Biochemist: The target is MerR2 from Bacillota, possibly a single domain of it, with this sequence: MEDLTIGQLAQQTGVSRKAIRLYEEKELILPSIKRTGGNYRVYNQEHVFCINGIKQLRSLGVSLEEMKDLIVIFEKNTVEIEPHLQHLLKDKLTKIDEQINELQKLRKHIESYLDSPKEAFNQMEGFKQ

The binder is a nanobody that starts as: EVQLVESGGGLVKPGGSLRLSCAASGFTISQATMAWFRQAPGKEREFVSAIVLEDKTNYADSVKGRFTISRDNAKNSLYLQMNSLRAEDTAVYYCAASEFWFLFSNPENYGVWGQGTLVTVSS

Where does it sit?

Structural biologist: On a mostly helical surface, where hydrophobic target residues such as F49, L57, F74 and L85 lie alongside the acidic E46, E75 and E82, and a loop contributes L30 and P31. All structures and binding outcomes here are computed, with no experiment behind them. Numbering runs sequentially along each chain, without an antibody scheme.

Biochemist: Let's call the best design so far the template, and compare each mutant with it. What do the binder substitutions Q31Y, S105Y and N106F do?

Structural biologist: They are predicted to weaken binding, so the template stays. In CDR1, Y31 still rests against target Q45 but loses the hydrogen bond. In CDR3, Y105 meets target V79 and E82, and F106 also meets E82, but the hydrogen bonds to E82 from binder residues 104 and 105 disappear. Aromatic contact seems a poor trade for these polar links.

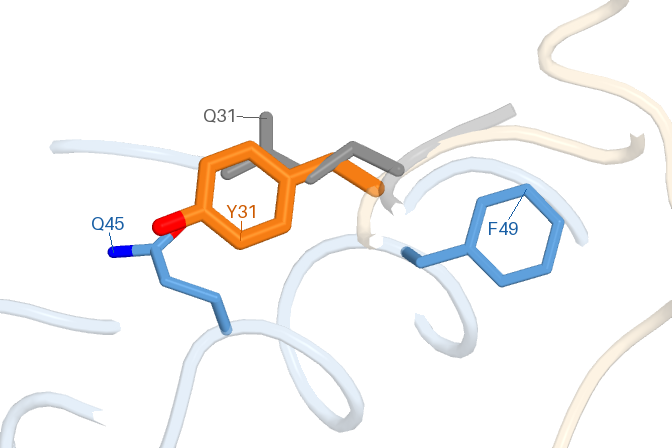
Q31Y near target Q45 and F49, with the old side chain gray, the new one orange and target residues blue. The close-ups each come from a single predicted structure, whose polar contacts are dashed; the text counts only contacts that most of the models share.

Biochemist: How about E99R with F104M?

Structural biologist: Predicted binding is about the same, and neither is kept. In CDR3, residue 99 only grazes target F49 and Q56 with either charge. M104 lies against target T78 instead of I81 and E82, but retains the backbone hydrogen bond to E82, which may matter more than the ring.

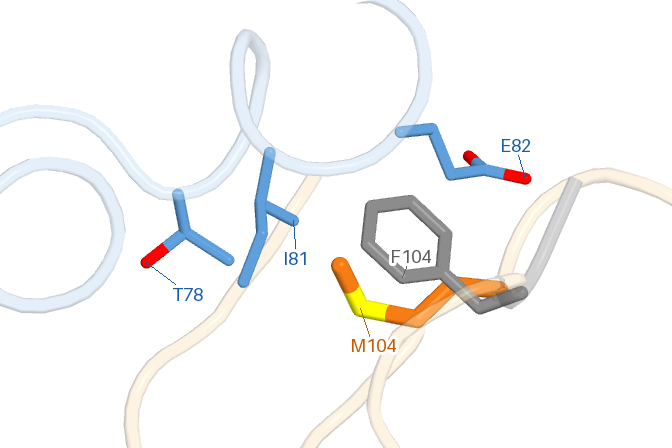
F104M with target T78, I81 and E82.

Biochemist: And A32H with E99P?

Structural biologist: This mutant is predicted to bind better and becomes the template. Both positions only brush target F49, before and after. Elsewhere, binder F102 gains target Q56, while binder F104 leaves target I81. These contacts don't readily explain the gain; proline might steady CDR3, but neither substitution is tested alone.

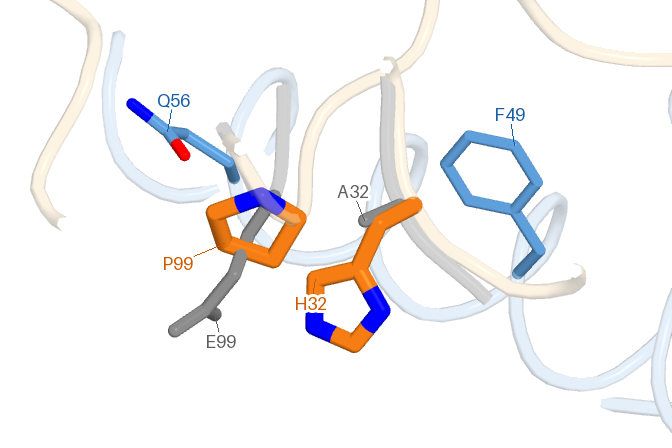
E99P and A32H with target F49 and Q56.

Biochemist: What happens with N58T, in CDR2?

Structural biologist: It is predicted to strengthen binding, so it carries forward. In the template, N58 is barely within reach of target T78 and V79, whereas threonine settles against V79. Its methyl group plausibly suits that small hydrophobic neighbor.

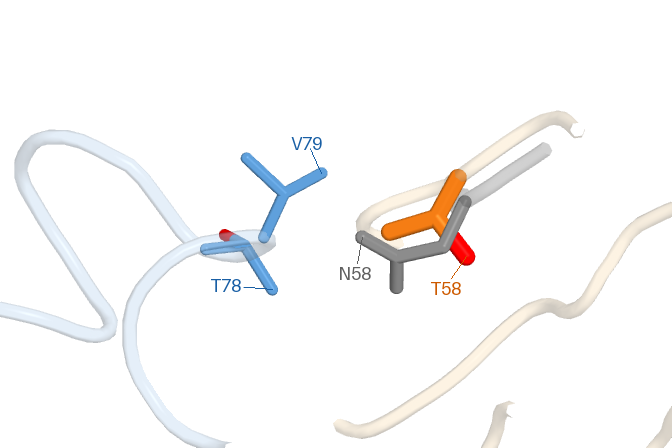
N58T with target T78 and V79.

Biochemist: What about K56E and N106P?

Structural biologist: The pair is predicted to bind far worse and is dropped. No reliable pose emerges, so I can only reason from the old contacts. K56, in CDR2, lies along target F74 and T78 and forms a salt bridge with E75, which glutamate would probably repel. N106 hardly meets target E82, but proline could distort CDR3.

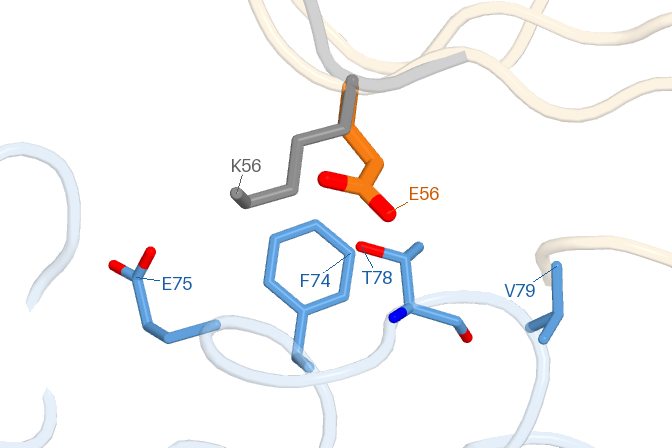
K56E laid onto the template's pose, with target F74, E75, T78 and V79.

Biochemist: Suppose we combine F100M and N106F.

Structural biologist: Predicted binding hardly changes, and the template stands. In CDR3, M100 loosens the contact that F100 has with target Q56, while F106 gains contact with target E82 and Q86. The effects may cancel, or both may be small.

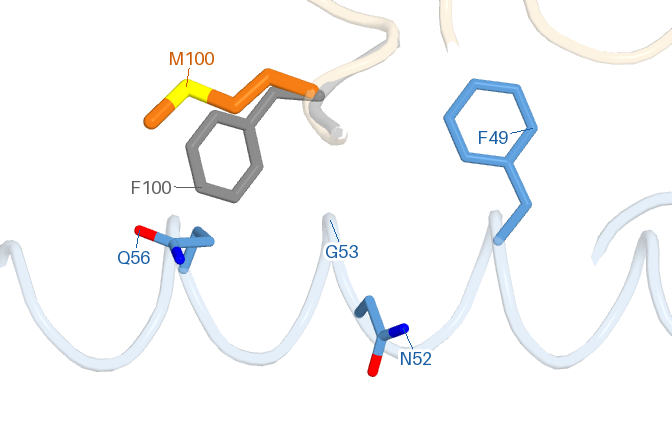
F100M with target F49, N52, G53 and Q56.

Biochemist: And L103I alone?

Structural biologist: It is predicted to bind about as well, and isn't adopted. This CDR3 leucine skims target E82 and L85, and isoleucine skims only E82. Its neighbors adjust: binder W101, for instance, gains target L57 but loses a hydrogen bond to the backbone of target F49.

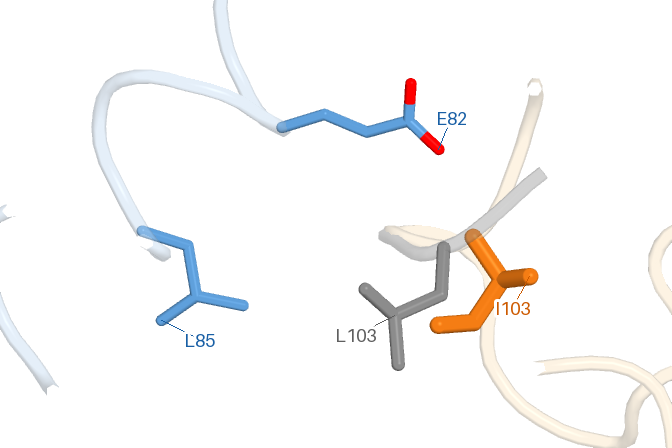
L103I with target E82 and L85.

Biochemist: What does L53V do?

Structural biologist: It is predicted to weaken binding greatly, so leucine stays. From CDR2, L53 spans target L30, E46, F49, C50 and F74, whereas valine reaches only L30 and F74. Binder T58 also loses target V79, and binder W101 its hydrogen bond to the target C50 backbone. Both side chains are hydrophobic, so leucine's reach and shape appear to be what count.

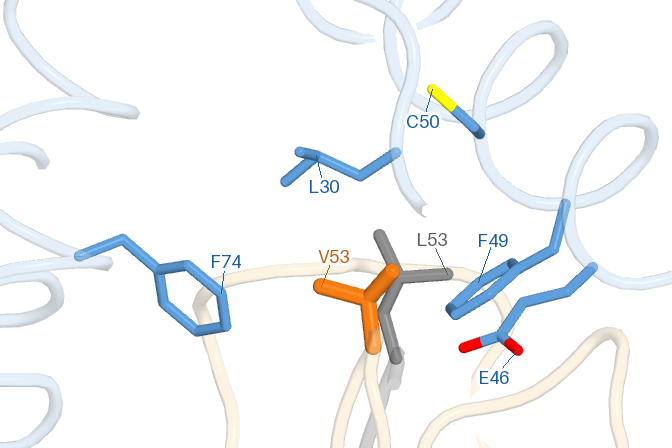
L53V with target L30, E46, F49, C50 and F74.

Biochemist: How do Q31E and E54F fare?

Structural biologist: That mutant is predicted to bind much worse and is set aside. E31 loses the hydrogen bond to target Q45. In CDR2, F54 removes a negative charge near target E75 and adds contact with F74, but gives up a backbone hydrogen bond to target E46. The salt bridge from binder K56 goes too. Either substitution could be responsible.

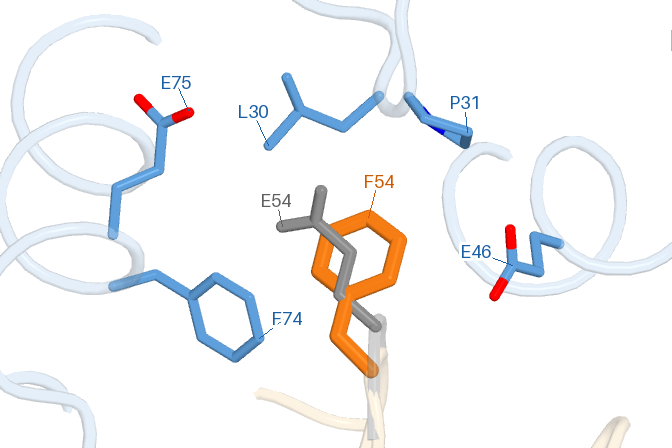
E54F with target L30, P31, E46, F74 and E75.

Biochemist: And L53K with F102I?

Structural biologist: Together they are predicted to weaken binding severely, so neither stays. The nanobody can't be placed with confidence. Lysine would bring a charge into L53's largely hydrophobic surroundings, and isoleucine may not match the spread of CDR3's F102 across target G53, Q56, L57, I81 and L85.

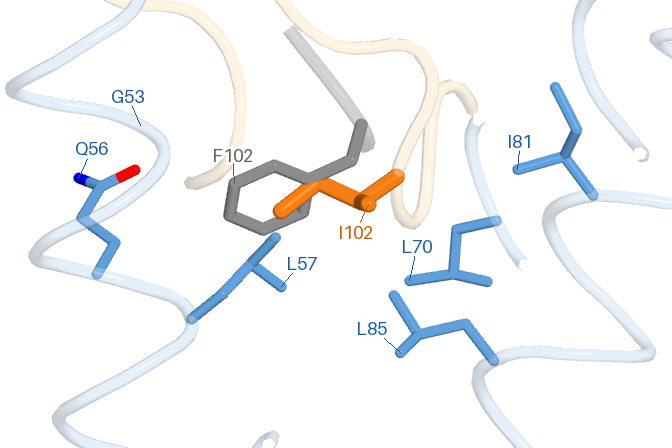
F102I with target G53, Q56, L57, L70, I81 and L85.

Biochemist: What of D55G, F100L and W101I?

Structural biologist: This combination is predicted to bind better and is the new template. G55 removes a CDR2 negative charge near target E46, which now forms a salt bridge with binder framework residue R71. L100 only grazes target F49 and Q56. I101 gives up tryptophan's hydrogen bonds to the target backbone and its reach to F74, but keeps target F49 and G53 and adds L57. Binder F102 shifts from target G53 and Q56 to L70 and F74. Charge relief and repacking are both plausible causes.

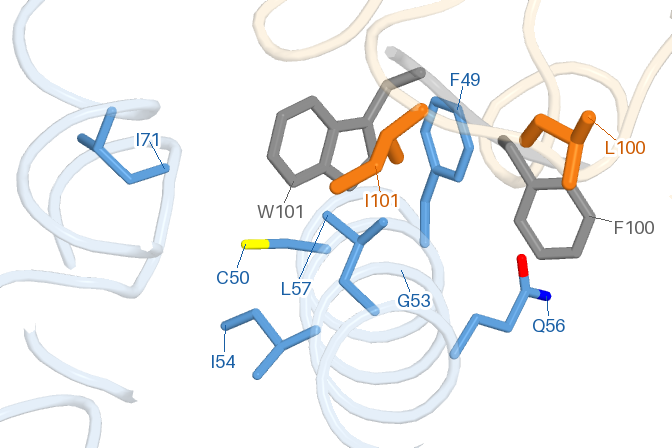
W101I and F100L with target F49, C50, G53, Q56 and L57.

Biochemist: What comes of F102L?

Structural biologist: It is predicted to weaken binding, and F102 remains. Leucine keeps target L70, F74, I81 and L85 but loses L57, suggesting that it is too small to fill this hydrophobic patch.

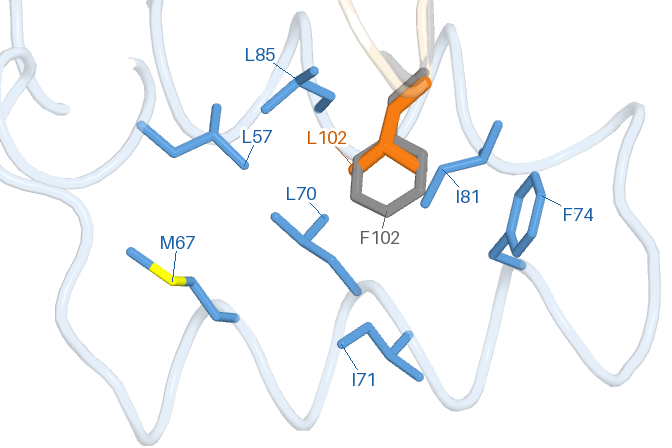
F102L with target L57, L70, F74, I81 and L85.

Biochemist: And T28I with L100F?

Structural biologist: Predicted binding is essentially level, so the template holds. Residue 28, in CDR1, touches target Q45 either way. Restoring F100 recovers target Q56, while binder I101 loses target L57. This suggests that leucine at 100 isn't essential to the earlier gain.

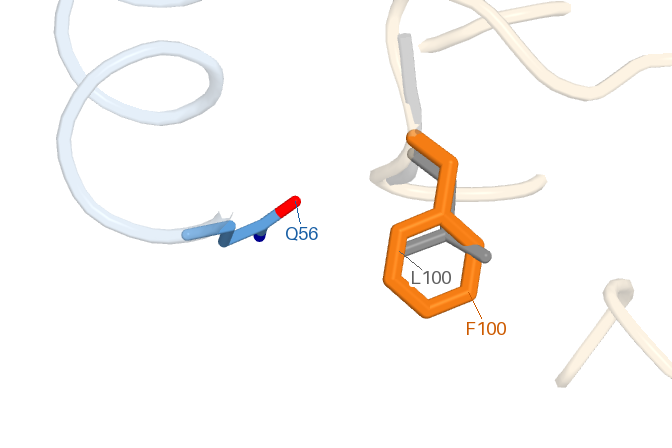
L100F with target Q56.

Biochemist: What about Q31F by itself?

Structural biologist: The mutant is predicted to bind worse and is discarded. Phenylalanine lies against target Q45 and V48 just as glutamine does, but cannot form the hydrogen bond to Q45. As a lone substitution, it gives the clearest sign that this bond matters.

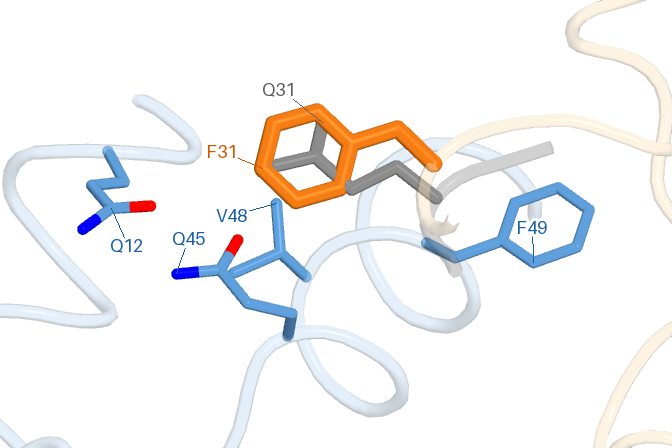
Q31F with target Q12, Q45, V48 and F49.

Biochemist: Take E54I, F102R and L103S together.

Structural biologist: They are predicted to weaken binding drastically, and none is retained. There is no trustworthy pose to inspect. Arginine would put a charge in F102's hydrophobic patch, serine would shrink L103's contact with target E82 and L85, and isoleucine changes the residue facing target L30 and P31. Their shares can't be separated.

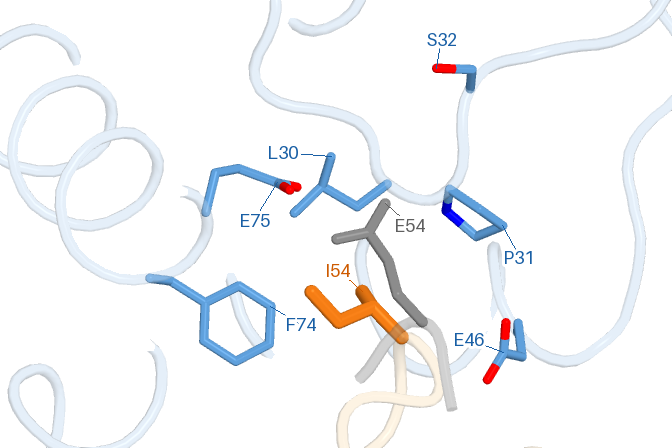
E54I laid onto the template's pose, with target L30, P31, E46, F74 and E75.

Biochemist: How about H32A, E54F and P99E?

Structural biologist: This mutant is predicted to bind worse, leaving the template unchanged. Positions 32 and 99 revert to their starting residues, with A32 still grazing target F49 and E99 gaining a backbone hydrogen bond to target Q56. F54 leaves target P31 and contacts I29, L30, C50 and F74. As in the other E54F mutant, binder L53 loses target L30 and binder K56 loses its salt bridge. The ring may displace its neighbors, though undoing a favorable pair could also contribute.

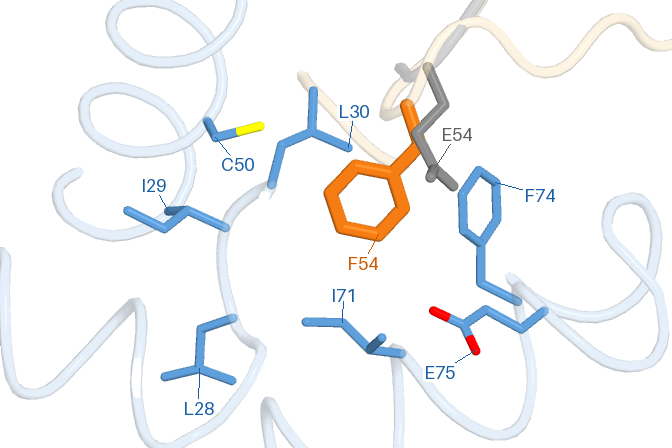
E54F with target I29, L30, C50, F74 and E75.

Biochemist: And F102W?

Structural biologist: It is predicted to bind about equally well, so phenylalanine stays. Tryptophan keeps target L57, L70, F74 and I81 and exchanges L85 for I71. Both aromatic residues reach L57, which leucine misses, consistent with a need for a large ring.

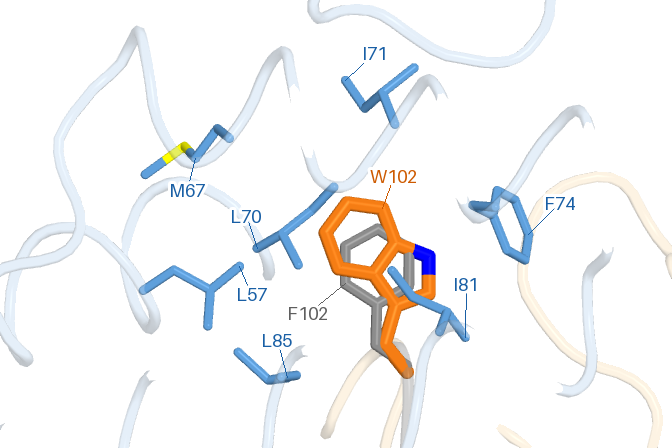
F102W with target L57, L70, I71, F74, I81 and L85.

Biochemist: Which design is best overall?

Structural biologist: The template carrying A32H, D55G, N58T, E99P, F100L and W101I. It is predicted to bind far better than the start, with a confidently modelled interface. Its sequence is: EVQLVESGGGLVKPGGSLRLSCAASGFTISQHTMAWFRQAPGKEREFVSAIVLEGKTTYADSVKGRFTISRDNAKNSLYLQMNSLRAEDTAVYYCAASPLIFLFSNPENYGVWGQGTLVTVSS

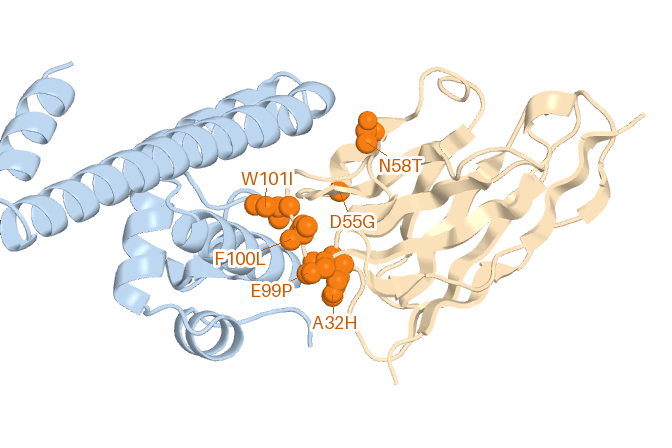
The final complex, with the target pale blue, the binder pale orange and side chains that differ from the start as orange spheres.

Biochemist: So what does this target want from a binder?

Structural biologist: The predictions favor a well-fitted hydrophobic center. That means leucine at binder position 53, reaching target L30, F49, C50 and F74, and phenylalanine or tryptophan at binder 102, against target L57, L70, F74 and I81. Isoleucine serves at binder 101, though it is only seen arriving with other substitutions.

Around that center, they favor polar partners: binder Q31 hydrogen bonding to target Q45, binder K56 and R71 pairing with target E75 and E46 respectively, and binder residues 104 and 105 hydrogen bonding to target E82. Threonine at binder 58 helps on its own, while H32, P99 and G55 are supported only in combination. Binder positions 28, 100 and 103 appear to tolerate the hydrophobic replacements tried.

The predictions argue against shortening binder residues 53 or 102, or trading hydrogen bonds for aromatic bulk. More tentatively, because the evidence comes from combined substitutions, they disfavor a ring at binder 54, charges in the hydrophobic center, and added acidic side chains facing the target's glutamates.